Interviewer: A lone tyrosine sits among the leucines, valines and charged residues of this helical site. The target is a TrmB N-terminal domain-containing transcription regulator from Halobacteria, and the binder is a 65-residue minibinder.

Target sequence: MTGEADNRAREEAIEQLTELGLGLYAARTFVGLTVLSRGTAVEVSRTTDVPRTRVYDAVEELSEAGLVAIEESTPKRFTPVGGDEAADLLLERYESRVETLRAALSTVEGEHDRS

Starting binder: MSIESLKILIDFAESLLRSVRKLRRKAKARGGNEKIIRRLKTLIRKLREILRELYERLREAKKAQ

Structure prediction before any mutation:
Amino acid sequence: MTGEADNRAREEAIEQLTELGLGLYAARTFVGLTVLSRGTAVEVSRTTDVPRTRVYDAVEELSEAGLVAIEESTPKRFTPVGGDEAADLLLERYESRVETLRAALSTVEGEHDRS
Amino acid sequence: MSIESLKILIDFAESLLRSVRKLRRKAKARGGNEKIIRRLKTLIRKLREILRELYERLREAKKAQ
């Protein structure tokens, strides 16, 4: 059942991306763009469950995370980064949060130790 | 650091730890990228160290009232 296996793989990818912090529409849009290799908002909406009116918001979220490039053609076209690169970029956001926590603790320790 | 501030950091760190542990479990179940799994493991260790320190500070702050 090739269609069933492909759908399962897409759902697993979408789930992984949402677990890494993407909104659901952003994750669906990214996976759809990966299938298309490069696409317009209309092509994304036809390939995914993302309504056409919501694709631009999803792309903006992806662009802010560095996961897509936007071509300013007419119509606009969106090119995703590779899937491994996407996971890497999203994981960097978690690493940054941990470093922020460490910095806060180091400031408290420094004040304590320097007295 | 105030008791209030410590509680906020603890809540944030615990929430982040729960998220990272879930990510690692899912990545391992998928047979995912070894580099990603190793990075998640490192984050878990760092968060556990941070939480240990935060709870120690909270206990000390409560003694000082």

How do they meet?

Designer: Two binder helices lie against the target, flanking that tyrosine, Tyr94. Every structure and outcome here is a computed prediction, with nothing measured in a lab. Each mutant is compared with the best design so far, the incumbent.

Interviewer: Does E53R/R57I make a worse binder than the starting design?

Designer: No, it is predicted to bind better, and becomes the incumbent. On the second helix, Glu53 sits near the target's like-charged Glu109, whereas Arg53 forms a salt bridge with it. Ile57 keeps the old contacts with target Val108 and Glu109 and adds His112. Either substitution could contribute.

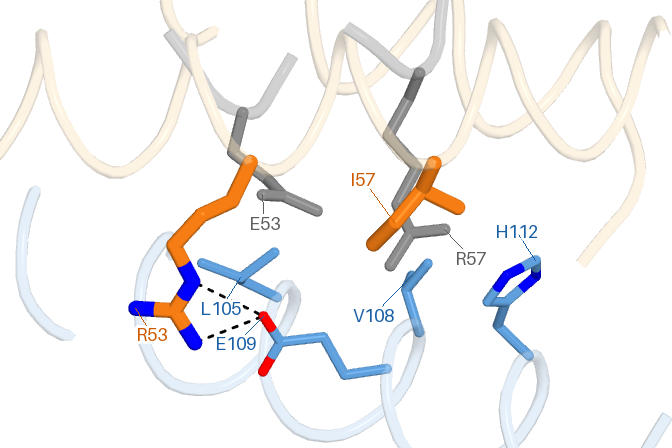
E53R/R57I beside target Leu105, Val108, Glu109 and His112, with old side chains gray, new ones orange and target residues blue. These views use one predicted model apiece and draw its polar contacts as dashes; only those that persist from model to model count as bonds in the text.

Interviewer: Should I expect I36V/I44V to boost binding?

Designer: No, expect no change. Shortening binder residue 36 shifts its contact from target Leu20 to Leu91, one greasy partner for another. Residue 44 has no lasting target contact either way.

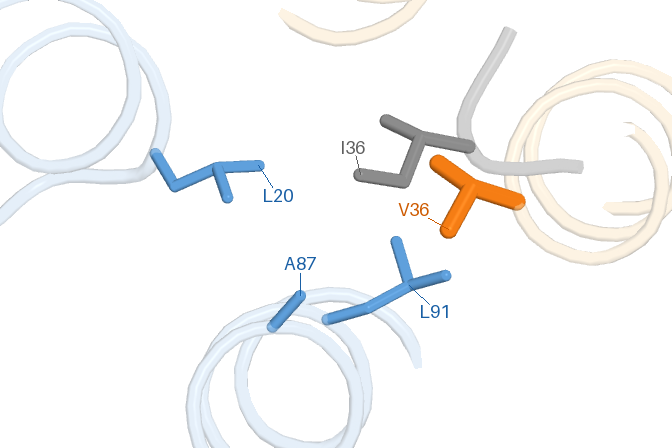
I36V with target Leu20, Ala87 and Leu91.

Interviewer: What is the net effect of L6F/E60Q?

Designer: None is predicted. On the first helix, Phe6 rests against target Val108, which leucine only grazes, but Gln60 gives up the glutamate's contact with target His112. Gains and losses may cancel.

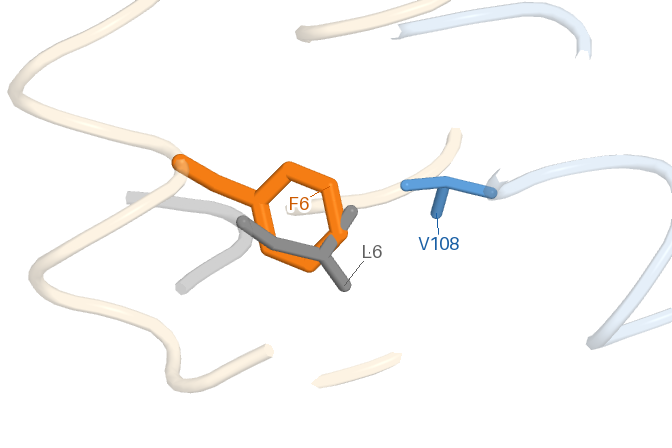
L6F beside target Val108.

Interviewer: Is L6V/Y55F likely to gain or lose affinity?

Designer: Likely neither. Val6 skims target Val108 just as leucine does, and binder residue 55 stays out of the interface with or without its hydroxyl.

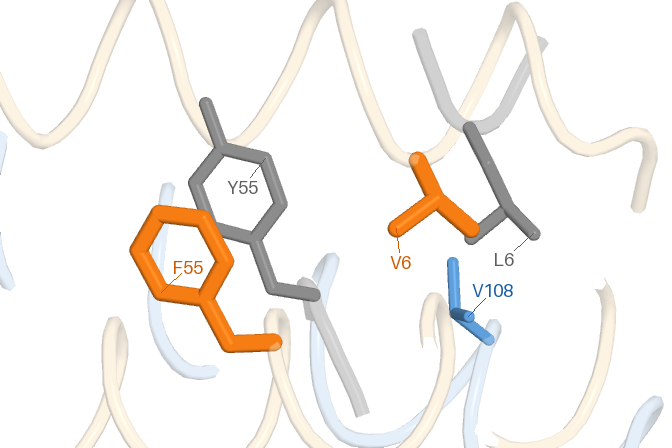
L6V/Y55F, with target Val108.

Interviewer: In deciding what to keep, should I expect L23V/L43Y to bind worse than the incumbent?

Designer: No, about the same in the model. Val23 loses the leucine's contact with target Tyr94, which binder Val20 picks up. Tyr43 stays against target Tyr94 and Glu95 while trading Val98 for Leu91, so the patch remains covered. The incumbent stays.

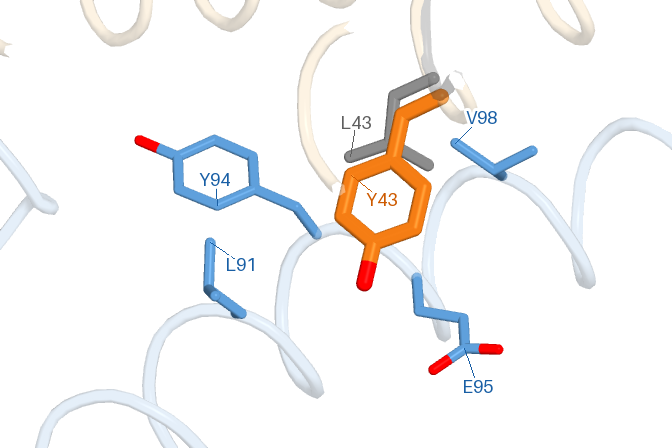
L43Y among target Leu91, Tyr94, Glu95 and Val98.

Interviewer: Does K46A/I57F leave binding better or worse?

Designer: Neither; the predictions look about equal. Ala46 retains little of the lysine's contact with target Val98. Phe57 keeps the isoleucine's partners and adds target Leu105, so a ring seems to fit there.

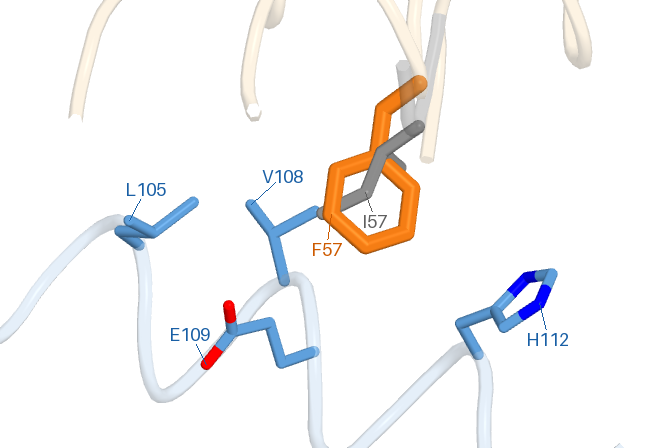
I57F with target Leu105, Val108, Glu109 and His112.

Interviewer: Is A13S/L23P/R30A a worse binder than the incumbent?

Designer: Yes, it is predicted to bind worse. All three substitutions thin the first helix's contacts. Ser13 draws back from target Leu101, Pro23 loses target Leu20 and Tyr94, and Ala30 forfeits the arginine's salt bridges to target Glu15 and Glu19. I cannot single one out.

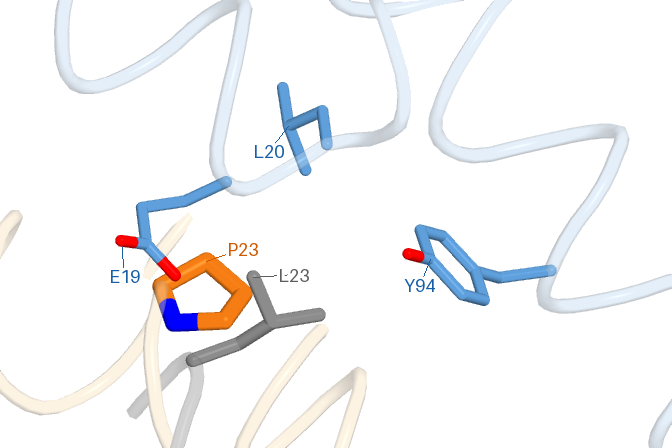
L23P near target Glu19, Leu20 and Tyr94.

Interviewer: Should L23I/R30F boost binding?

Designer: No, expect no change. Ile23 keeps the leucine's partners. Phe30 loses the salt bridges but lies against target Glu15, which suggests that a charge at binder position 30 is not essential.

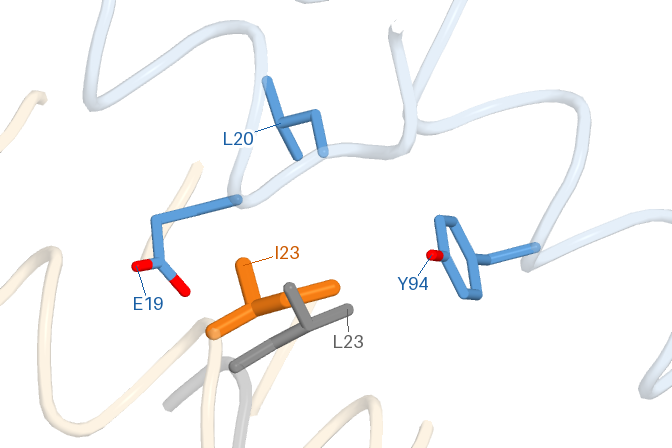
L23I with target Glu19, Leu20 and Tyr94.

Interviewer: What does R39N/R53Q do on balance?

Designer: It gives a predicted net loss. Asn39 and Gln53 still touch target Leu91 and Leu105 respectively, but the arginines' salt bridges are gone: from 39 to target Asp88 and Glu95, and from 53 to target Glu109. Neutral amides are probably poor replacements beside these acids.

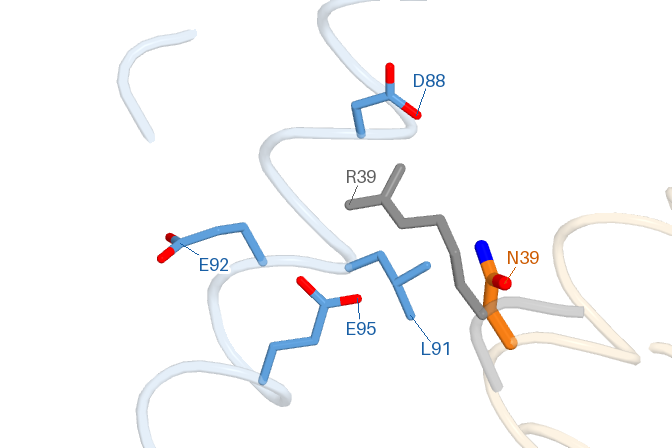
R39N near target Asp88, Leu91, Glu92 and Glu95.

Interviewer: Would M1S/L23P gain or lose affinity?

Designer: Affinity probably holds. At the binder's tip, Ser1 drops the methionine's contact with target Val108 and its backbone hydrogen bond to target Glu111. Pro23 again leaves target Tyr94, but binder Ser19 and Val20 take up contact with it, perhaps compensating.

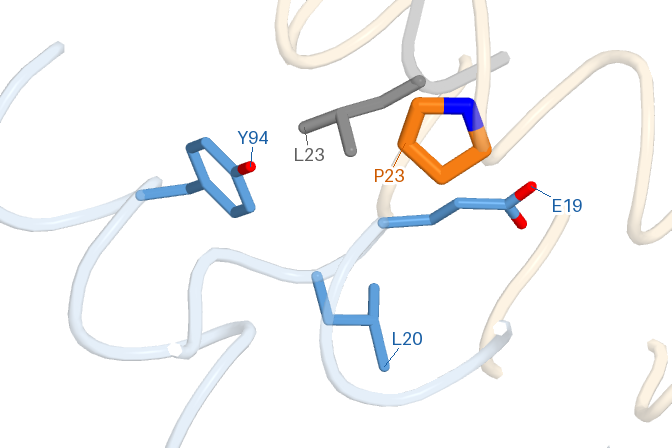
L23P beside target Glu19, Leu20 and Tyr94.

Interviewer: Should L16R/R30Q/L43M bind worse than the incumbent?

Designer: Yes, far worse by prediction. Leu16 lies against target Tyr94, Arg97 and Val98; arginine there loses Val98 and brings positive charge close to Arg97. Met43 also loses target Val98, and Gln30 swaps salt bridges for a hydrogen bond to target Glu12. Repulsion and poorer central packing are plausible causes, though not separable.

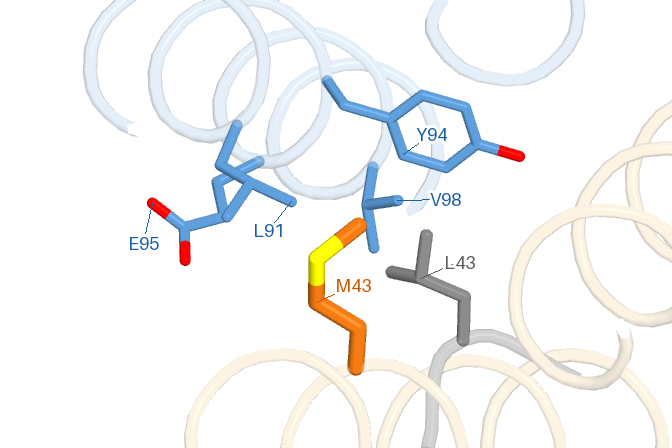
L43M with target Leu91, Tyr94, Glu95 and Val98.

Interviewer: Is binding better or worse with L16I/L40F?

Designer: Worse, the model says. Ile16 keeps target Tyr94 and Arg97 but misses Val98, while Phe40 meets target Leu91 as leucine does. Both remain hydrophobic, so shape may be the problem.

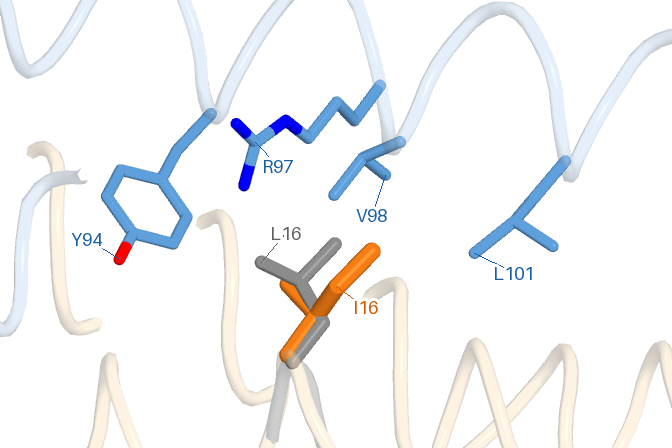
L16I with target Tyr94, Arg97, Val98 and Leu101, the old binder overlaid on the new pose.

Interviewer: Does L43V/I57N make a worse binder?

Designer: Yes, it is expected to bind worse. The shorter Val43 leaves target Tyr94 and only brushes Glu95 and Val98. Asn57 hydrogen-bonds to target Glu109 but abandons the isoleucine's packing, including Val108 and His112. That bond apparently cannot repay the combined loss.

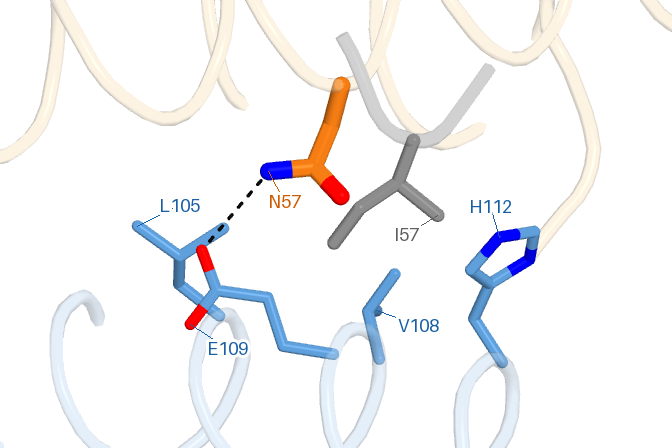
I57N near target Leu105, Val108, Glu109 and His112.

Interviewer: Should I expect a boost from R30K/L40Y/L54A?

Designer: No, expect a decline. Lys30 pairs with target Glu12 instead of Glu15 and Glu19, Tyr40 stays on target Leu91, and Ala54 hardly reaches the leucine's partner, target Leu105. Binder residues 13, 16 and 43 also shed contacts, suggesting a looser fit overall.

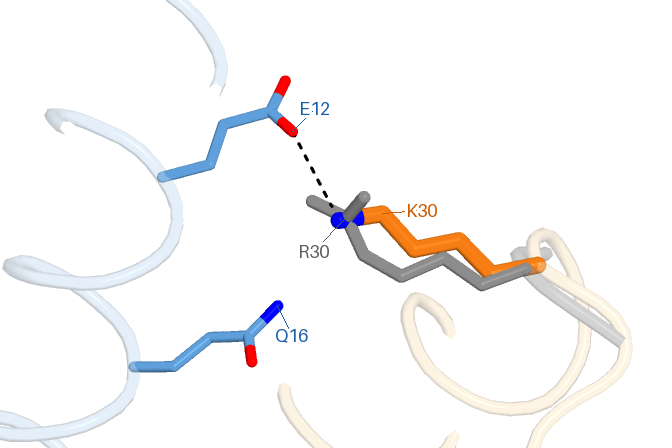
R30K with target Glu12 and Gln16, the old binder overlaid on the new pose.

Interviewer: What is the net effect of M1S/A27F?

Designer: A predicted net gain, making this the incumbent. Ala27, on the first helix, scarcely meets target Glu19, while Phe27 reaches target Gln16 and Leu20. Ser1 again loses the methionine's contacts. The ring covering extra surface is the likelier cause, though it is never tested alone.

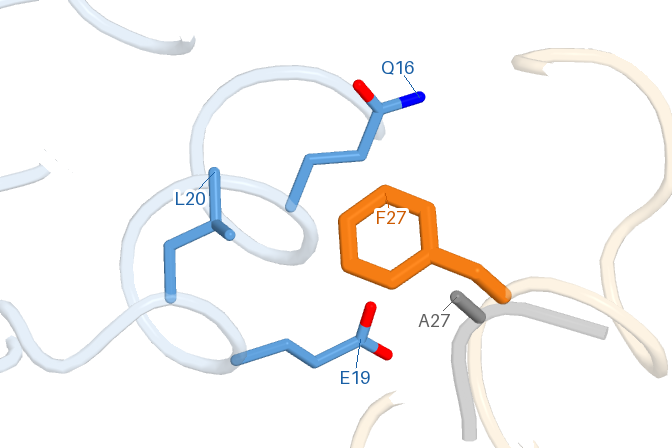
A27F beside target Gln16, Glu19 and Leu20.

Interviewer: Is K22R/R45D likely to gain or lose affinity?

Designer: Likely neither. These binder positions make no sustained target contact before or after, which may be why even a charge reversal passes unnoticed.

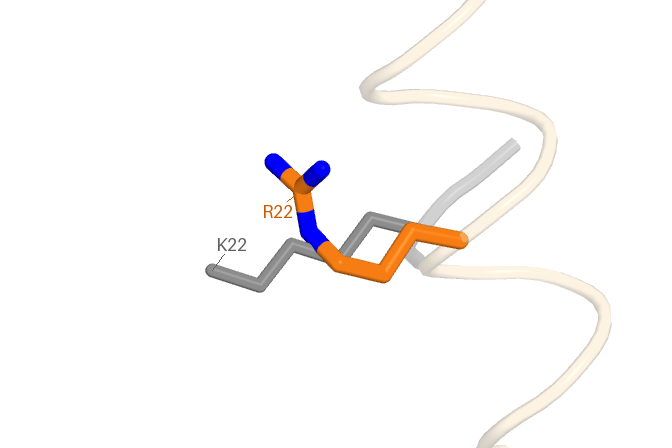
K22R, with no target residue near enough to draw.

Interviewer: Should S19E/L23P/R48E bind worse than the incumbent?

Designer: No, it is predicted to bind better, and takes over. Binder Glu19 forms a salt bridge with target Arg97, where serine has no steady partner. Pro23 keeps only glancing contacts, binder Val20 settles against target Tyr94, and residue 48 stays clear of the target. The bridge is a plausible explanation. Proline also appears in a worse mutant and an unchanged one, so I would not credit it.

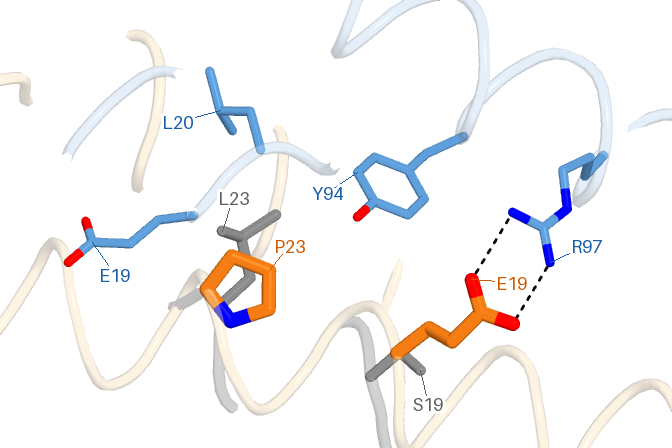
S19E and L23P with target Glu19, Leu20, Tyr94 and Arg97.

Interviewer: Does L6W/I57L leave binding better or worse?

Designer: Neither; predicted binding is about equal. Trp6 spreads across target Val108 and His112, well beyond the leucine's light touch. Leu57 keeps target His112 but loses Val108 and Glu109, so the changes may offset each other.

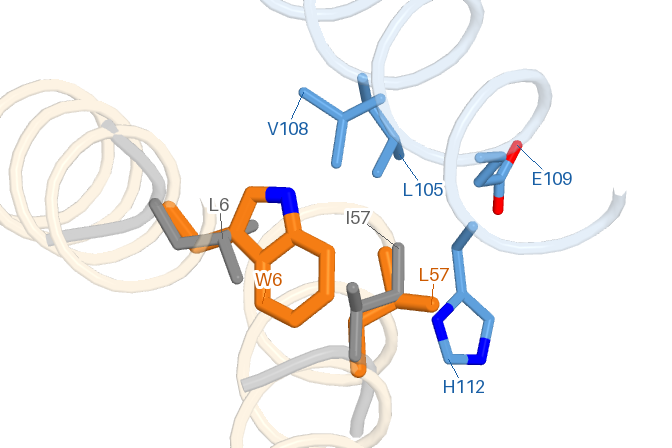
L6W/I57L with target Leu105, Val108, Glu109 and His112.

Interviewer: Is A13F/K35L/E60K a worse binder than the incumbent?

Designer: Yes, far worse in the prediction. Phe13 touches target Leu101 as alanine does, but binder residues 9, 50 and 57 lose contacts, so the ring may wedge the helices away from the target. Leu35 loses a faint contact with target Asp88, and Lys60 leaves target His112. Either could share the blame.

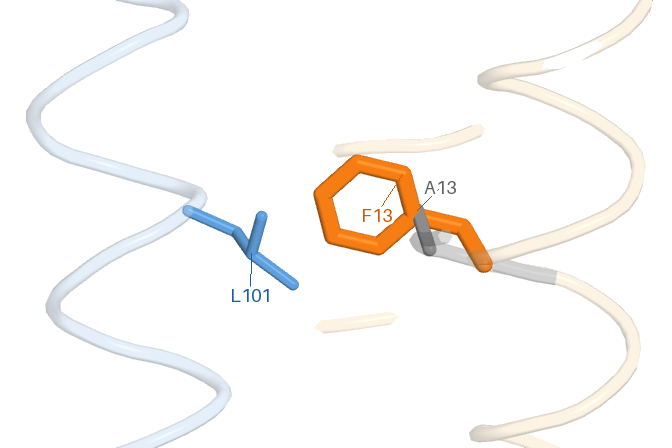
A13F against target Leu101.

Interviewer: Which design comes out best?

Designer: The one carrying E53R/R57I, M1S/A27F and S19E/L23P/R48E. It is predicted to bind far better than the start, with a confidently modelled interface.

Final binder: SSIESLKILIDFAESLLREVRKPRRKFKARGGNEKIIRRLKTLIRKLEEILRRLYEILREAKKAQ

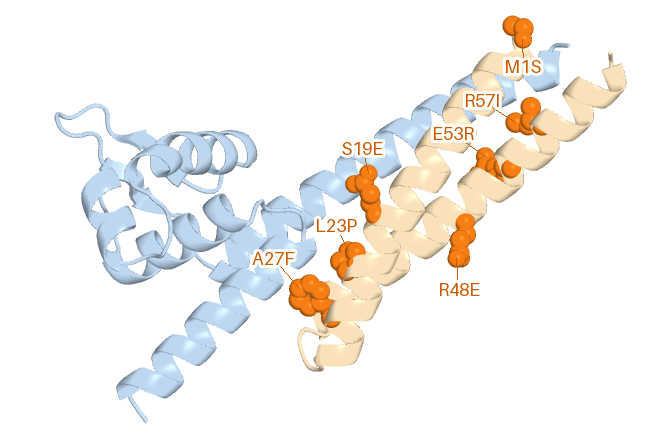
The whole final complex, with the target pale blue, the binder pale orange and side chains that differ from the start as orange spheres.

Interviewer: What does this target want from a binder?

Designer: The predictions favor hydrophobic cover along the target's Leu91, Tyr94, Val98, Leu101 and Leu105. The binder supplies it with leucines at 16, 40, 43, 47 and 54, helped by Phe12, Val20, Ile50 and a small alanine at 13. At one end, binder Phe27 covers target Gln16 and Leu20. At the other, binder position 57 suits isoleucine, phenylalanine or leucine, near target Val108 and His112.

Around that strip, they favor opposite charges: binder Arg39 against target Asp88 and Glu95, binder Arg53 against target Glu109, and binder Glu19 against target Arg97. Binder Arg30 pairs with nearby target glutamates, though phenylalanine is tolerated there. Binder positions 6 and 23 seem permissive.

They argue against positive charge at binder position 16, aromatic bulk at 13 or 40, shrinking 43 or 54, asparagine at 57, and neutralizing 39 and 53 together. Each warning comes from a mutant with several substitutions, so it remains an inference.